The target was a DUF4440 domain-containing protein from Acidobacteriaceae.

Target sequence: MRLLRLLSLPLALYLLVLPLRAQTASSHEDAAIIAVLQKSAADWNRGDLDSFATSYKNSPDILFIGRTVRRGYAQMLEAYRTGYSTREKMGTLTFSNLEVQPLDEHFATATGHFHLERSAAVGNANGYFMVVMEKTPAGWKIVRDDSTSTDAAPSK

Starting minibinder, 66 residues: MKISEETRNKLLFKLRIRAIKKMAKDEKELEAGIKQFRKNYKDFFSDEQLDKAVEELEKYFREKNE

Structure prediction before any mutation:
Amino acid sequence: MRLLRLLSLPLALYLLVLPLRAQTASSHEDAAIIAVLQKSAADWNRGDLDSFATSYKNSPDILFIGRTVRRGYAQMLEAYRTGYSTREKMGTLTFSNLEVQPLDEHFATATGHFHLERSAAVGNANGYFMVVMEKTPAGWKIVRDDSTSTDAAPSK
Amino acid sequence: MKISEETRNKLLFKLRIRAIKKMAKDEKELEAGIKQFRKNYKDFFSDEQLDKAVEELEKYFREKNE
């Protein structure tokens, strides 16, 4: 009954590689969007809110849903500067489980988990973020952001 | 190509609905998710649109927990 093992193992290894390969080959725009989001985390982790904020389209038309709803780039940036006024409040940002869904050549959605590692005095934060991305001449930019998923799934 | 403000808001709305379906583990988490959803989306969608979405979420959760 060793015939079963011979037929299964080579195909199983091949199939395990296919999902990863298909994911990486599905869209060059997926990789570009992921890079924008990962760069924003790197900027945050350097304490550079201004650079972090360049991941958003500089427009009065963007919408940011955090603890409060903010309309436009200026209100969004003010919310970040007020809520994260110190390095201790900013903490270390990590994204995981990033999923990109292209809609057309100019728009996509992206979702993922975020984690803020902070001191015990400030406390960690977690959530599920959702963004609508628009391709601009300057690259992919966030035009809609909902980062309040911690409130939607309280595990207390 | 330009996508309307309404379309962008509707995309985000749909993503939030999917996130609640995916993450709520019990009725308490579902209720908390719905409360936050209504609070954050009330300025962009009518009460009728929010009510329809909430009915969809409640139906989904009932059928999932059967």

All structures and binding outcomes here came from computation, not from experiments.

The first design replaced E with S at position 5, in the binder's first helix, and ranked higher than the start. E5 had only grazed the target's R144, whereas S5 formed a hydrogen bond with it, and the binder's R8 gained a salt bridge to the target's D61. The shorter polar side chain may have let this end of the helix settle more favorably. This design became the running best.

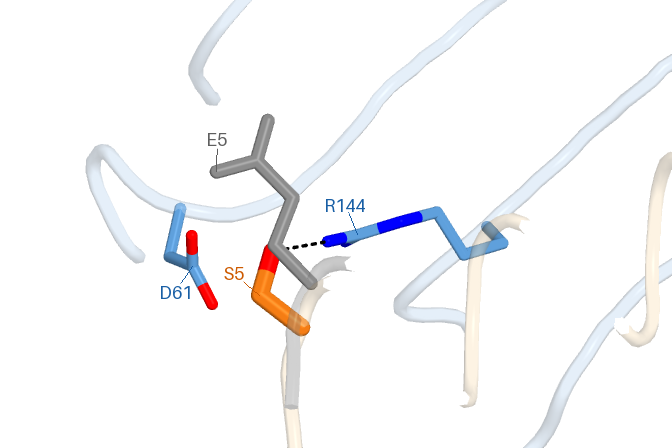
E to S at position 5, with the old side chain in gray, the new one in orange and target residues D61 and R144 in blue. Only one of the repeated predictions is pictured each time, with dashes for its possible hydrogen bonds; some don't hold up in repeat predictions, and the text doesn't count them.

Changing K to R at position 39, in the second helix, left the ranking about the same. K39 had made marginal contact with the target's R67, and R39 kept no consistent contact at all. The positive charge was preserved at a site that seemed to contribute little, and K39 stayed.

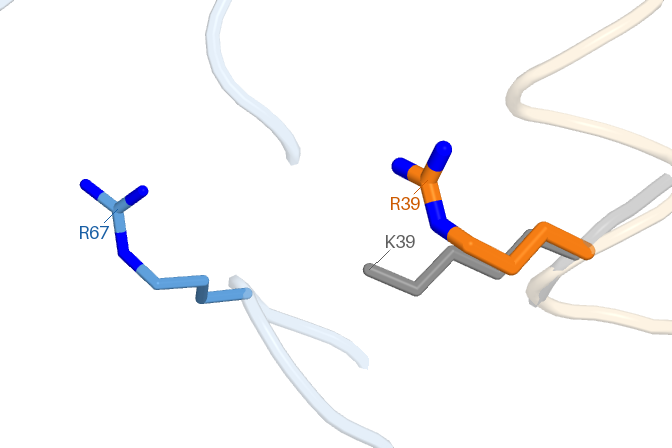
K to R at position 39, shown with the target's R67.

A design with K to L at position 22, in the first helix, ranked lower than the running best. K22 had brushed the target's E99 and Y128, while L22 found no lasting partner. Elsewhere, the binder's L12 and M23 gained packing against the target's I65 and T150, respectively, and its N40 hydrogen-bonded to the target backbone at G66. Losing a weak attraction to E99 may have mattered, but the contacts did not clearly explain the drop. The replacement was discarded.

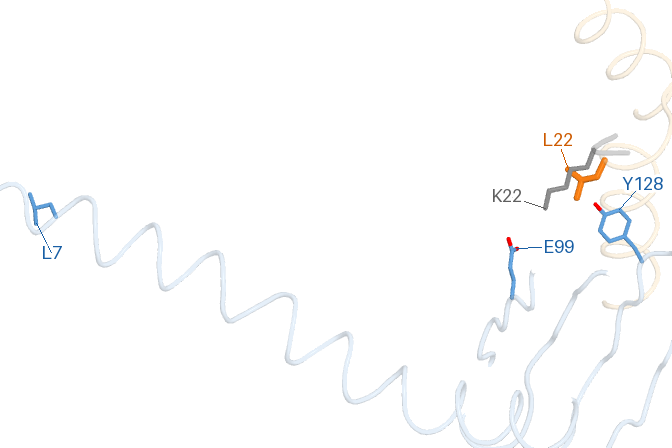
K to L at position 22, with target residues L7, E99 and Y128.

Replacing K with I at position 2, in the binder's opening loop, made no appreciable difference to predicted binding. Both side chains only skimmed the target's F107, so the added hydrophobic surface brought no real packing. The running best was unchanged.

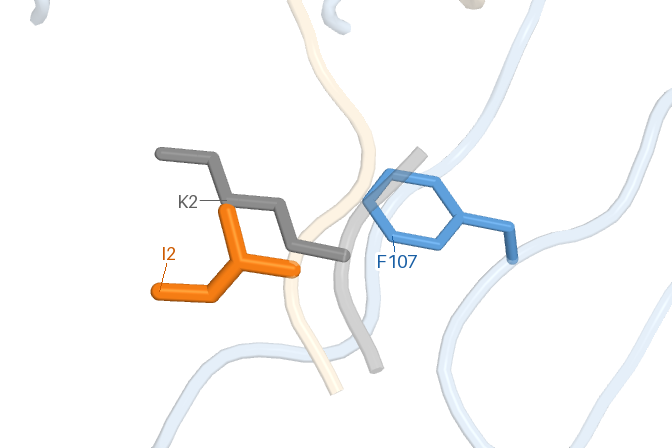
K to I at position 2, beside the target's F107.

The next design combined M to A at position 1 with R to W at position 16, and was predicted to impair binding severely. In the opening loop, M1 had lightly touched the target's D104, H106 and F107. In the first helix, R16 had lain against the target's M130 and formed a salt bridge with its D146. The variant could not be placed reliably on the target. Trading that salt bridge for a bulky, neutral ring was the likelier cause, though neither replacement was tested alone. Both were dropped.

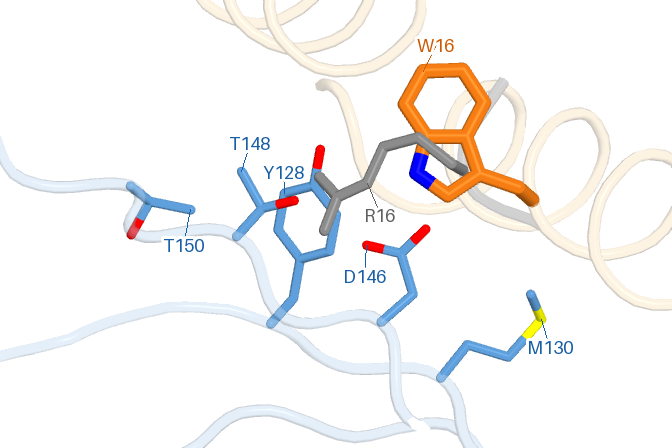
R to W at position 16, among target residues Y128, M130, D146, T148 and T150.

With I to Y at position 3, in the opening loop, the design was expected to have enhanced affinity. I3 had packed against the target's F107. Y3 kept that contact and also reached the target's D104, both resting against it and forming a hydrogen bond. Tyrosine plausibly suited this patch because it offered a ring to the aromatic residue and a hydroxyl to the acidic one. Y3 joined S5 in the running best.

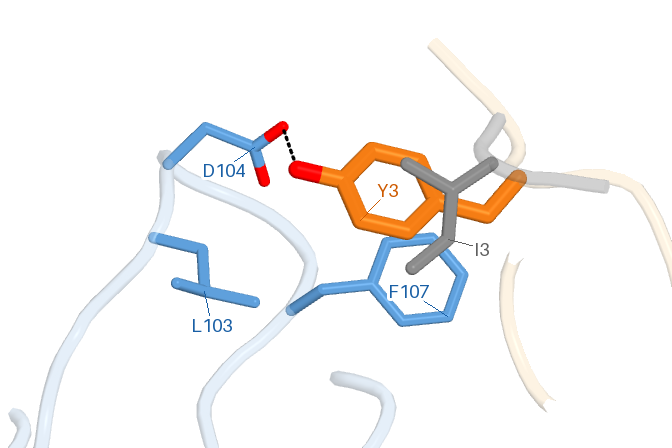
I to Y at position 3, with the target's L103, D104 and F107.

Pairing L to Q at position 12 with D to L at position 43 gave a design that ranked far lower. L12, in the first helix, had nestled against the target's strand residues M130, R144, D145 and D146. D43, in the loop after the second helix, had formed a salt bridge with the target's R71. No dependable bound arrangement emerged. One replacement put a polar amide into a packed site and the other removed a charge pair, so either or both could have been responsible. Neither was kept.

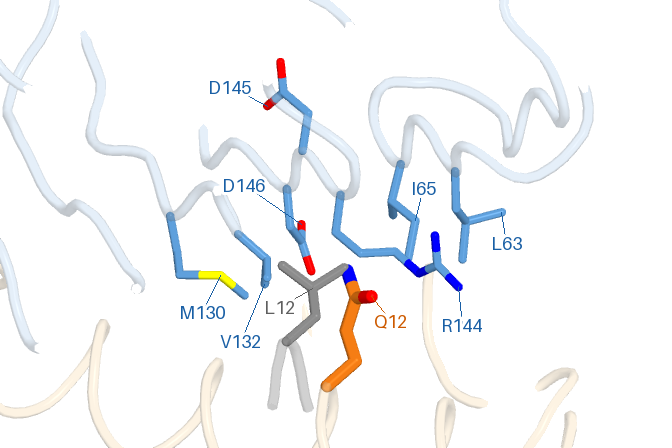
L to Q at position 12, with target residues including M130, R144, D145 and D146.

R to Q at position 16 together with A to S at position 19, both in the first helix, was expected to reduce affinity greatly. R16 had paired with the target's D146, hydrogen-bonded to its T148 and leaned on its M130, while A19 had sat against the target's Y128 and M130. The modelled complex was too uncertain to show new contacts. Glutamine lacked the charge for a salt bridge, and serine brought a hydroxyl to a largely nonpolar patch, but their effects could not be separated. The running best stood.

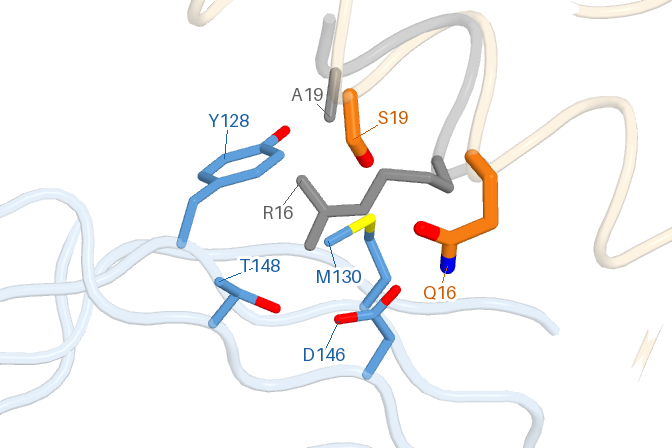
R to Q at position 16 and A to S at position 19, overlaid on the earlier design's pose with target residues Y128, M130, D146 and T148.

A design carrying A to L at position 19 and N to D at position 40 ranked higher. L19 met the target's Y128 and M130, as alanine had, and D40, in the second helix, kept asparagine's contact with the target's I65. Some contacts disappeared: the binder's Y3 lost its hydrogen bond to the target's D104, and its R8 and R16 no longer packed against the target's V143 and M130, respectively. Leucine may have filled the nonpolar patch more fully, but the contacts did not establish which replacement helped. Both were carried forward.

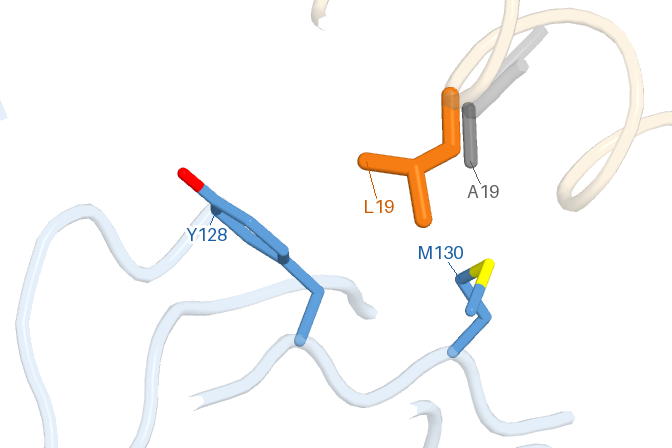
A to L at position 19, with the target's Y128 and M130.

M to L at position 23, in the first helix, was predicted to impair binding sharply. M23 had rested on the target's Y128, and the variant yielded no trustworthy placement. That single earlier contact did little to explain so large an effect from a conservative replacement, leaving the cause uncertain. M23 was retained.

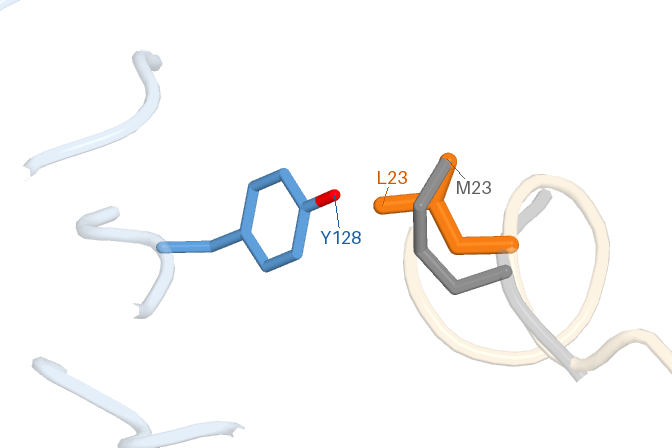
M to L at position 23, overlaid on the earlier design's pose beside the target's Y128.

Changing D to W at position 40 ranked far lower than the running best. D40 had packed against the target's I65, and W40 extended this to the target's R67 and T148. The binder's Y3 regained its hydrogen bond to the target's D104 but lost contact with L103 beside it. The binder's R8 returned to the target's V143 while also approaching its positively charged K57. The large ring may have shifted the binder unfavorably, although the contacts did not account for the size of the fall. D40 stayed.

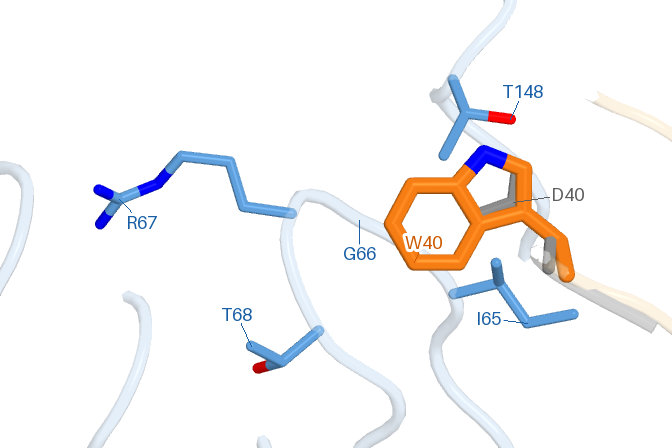
D to W at position 40, with target residues I65, G66, R67, T68 and T148.

R to L at position 8, in the first helix, was predicted to improve binding. R8 had formed a salt bridge with the target's D61 and packed against its F107 and R144, which put positive charges close together. L8 gave up the salt bridge, kept the packing and added the target's V143. The binder's Y3 recovered its hydrogen bond to the target's D104 while leaving the neighboring L103, and the binder's S5 lost its hydrogen bonding to R144. Relief of charge repulsion and a better hydrophobic fit probably outweighed the losses. L8 entered the running best.

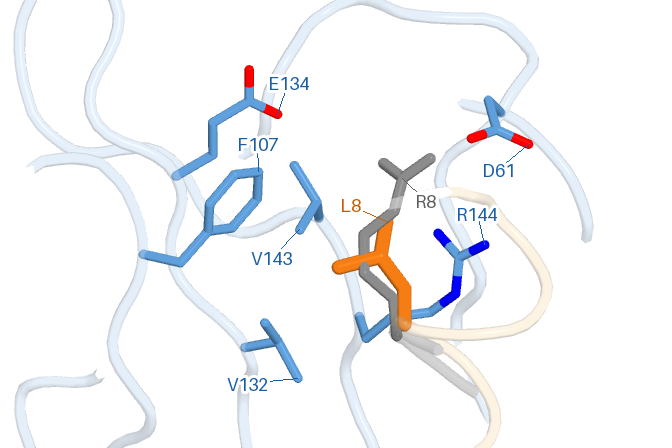
R to L at position 8, with target residues including D61, F107, V143 and R144.

Expected affinity was about the same after N to D at position 9 and L to I at position 11, both in the first helix. N9 had hydrogen-bonded to the target's R144, whereas D9 formed salt bridges with its R71 and R144. I11 met the target's L103 and V132, just as leucine had. The binder's S5 gained hydrogen bonds to the same arginines, while its K2 came near the target's like-charged K57. The new polar contacts may have been offset by that repulsion or by the cost of shedding water. Neither replacement was adopted.

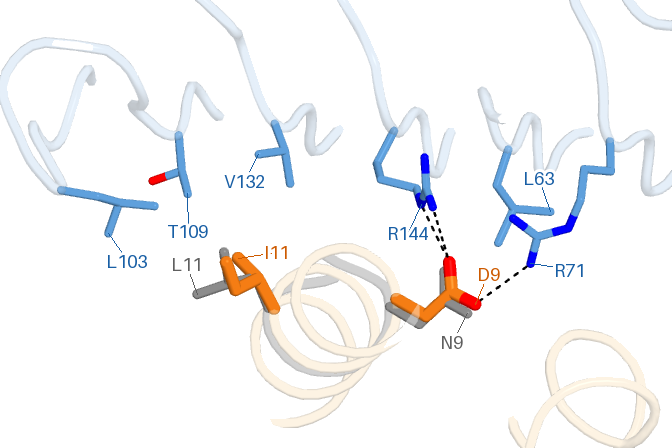
N to D at position 9 and L to I at position 11, with target residues including R71, L103, V132 and R144.

M to L at position 23 was tried again, now on the running best containing L8, and ranked about level with it. L23 packed against the target's Y128 as M23 had, so leucine could evidently fit here. The earlier steep drop may have depended on having arginine at binder position 8, or may have reflected uncertainty in the prediction. With nothing gained, M23 remained.

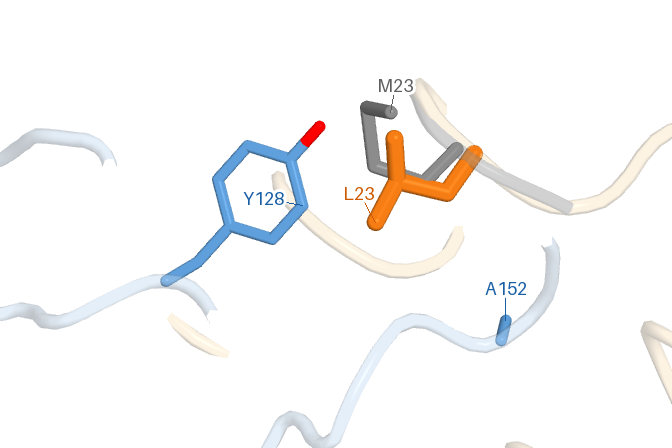
M to L at position 23, with the target's Y128 and A152.

Replacing E with G at position 66, the binder's last residue, left predicted binding essentially unchanged. Neither residue made sustained contact with the target, consistent with a loop end lying outside the interface. The running best kept E66.

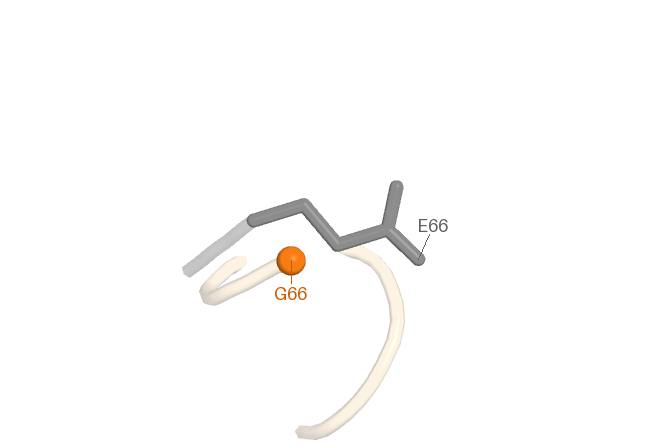
E to G at position 66, with no target residue near enough to be drawn.

The design with R to E at position 16 and D to R at position 40 was expected to have much reduced affinity. Where R16 had formed a salt bridge with the target's D146, E16 placed a negative charge beside it. R40 kept the contact with the target's I65 and made its own salt bridge to D146, along with hydrogen bonds to the target's T148 and its backbone at G66 and S147. The binder's S5 also regained a hydrogen bond to the target's R144. Repulsion at position 16 probably outweighed these gains, though a bulky residue at position 40 could also have been costly. Both replacements were rejected.

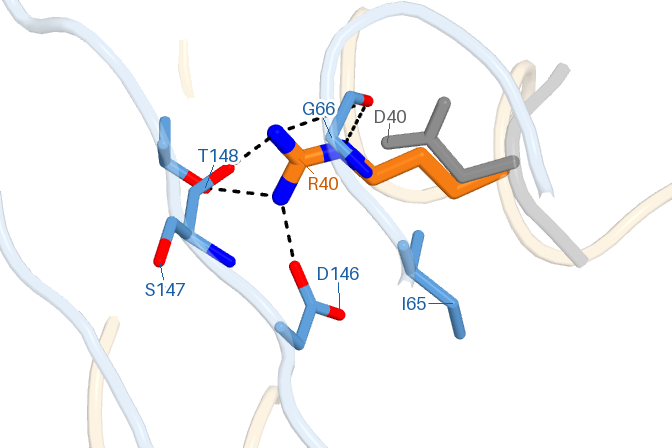
D to R at position 40, with target residues I65, G66, D146, S147 and T148.

L to S at position 15, in the first helix, ranked lower. L15 had covered the target's T109 and M130, while S15 reached only M130. The binder's R16 gained a hydrogen bond to the target's T148, but this apparently did not make up for the hydrophobic packing lost with a small, polar side chain. L15 was kept.

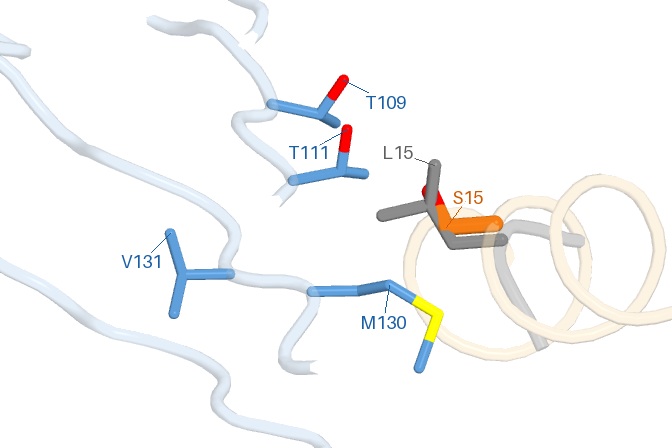
L to S at position 15, with the target's T109, T111, M130 and V131.

Combining M to L at position 23 with S to T at position 46 produced no clear change in rank. L23 again took over methionine's contact with the target's Y128, and position 46, in a loop, had no regular target partner with either side chain. The binder's K2 moved near the target's K57 without an evident net penalty. Neither replacement was carried forward.

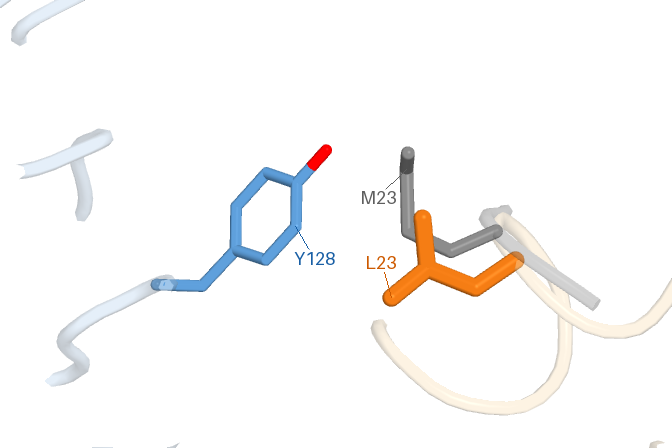
M to L at position 23, beside the target's Y128.

The best design overall was the one produced by R to L at position 8. It also carried I to Y at position 3, E to S at position 5, A to L at position 19 and N to D at position 40. It ranked far higher than the start, and its interface was predicted with confidence.

Final sequence: MKYSSETLNKLLFKLRIRLIKKMAKDEKELEAGIKQFRKDYKDFFSDEQLDKAVEELEKYFREKNE

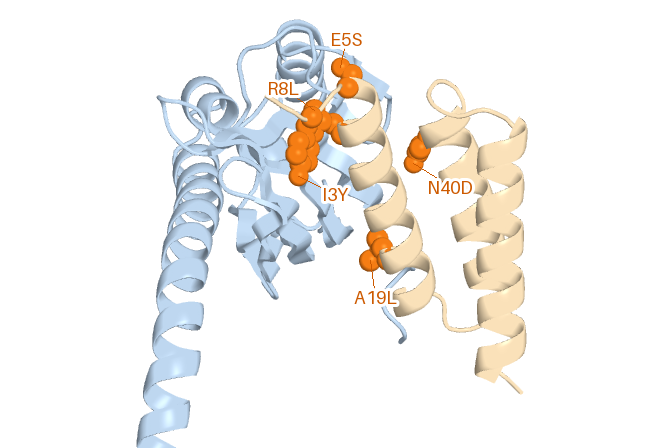
The whole final complex, with the target in pale blue, the binder in pale orange and the side chains that differ from the start as orange spheres.

The predictions favored a binder whose first helix laid hydrophobic side chains across the target's strands. On that helix, L8 met the target's F107, V143 and R144; L11 its L103 and V132; L12 its R144 to D146; L15 its T109 and M130; and L19 its Y128 and M130. Binder position 23 also rested on Y128, where methionine was the more dependable choice and leucine matched it only in designs containing L8. From the second helix and the following loop, D40 and Y41 covered the target's I65, and F44 its L63, V69 and R71, although Y41 and F44 were never varied.

Around that packing, the predictions favored well-placed polar groups. The binder's R16 paired with the target's D146, which also accepted a hydrogen bond from the binder's Y41. Every design lacking R16 ranked far lower, though each carried a second replacement. Tyrosine at binder position 3 suited the target's D104 and F107. A small, polar serine was preferred to glutamate at position 5, where it ended up hydrogen-bonded to the target's D61, and the binder's N9 supplied a hydrogen bond to the target's R144.

The predictions argued against serine at binder position 15, leucine at 22 and tryptophan at 40 and, less certainly because the replacements came in pairs, against polar residues at 12 and 19. Replacements at the peripheral positions 2, 39, 46 and 66 offered no gain, and extra contacts alone did not guarantee a higher rank. The favored pattern was close hydrophobic packing with a positive partner for the target's D146, avoiding like charges opposite the target at binder positions 8 and 16.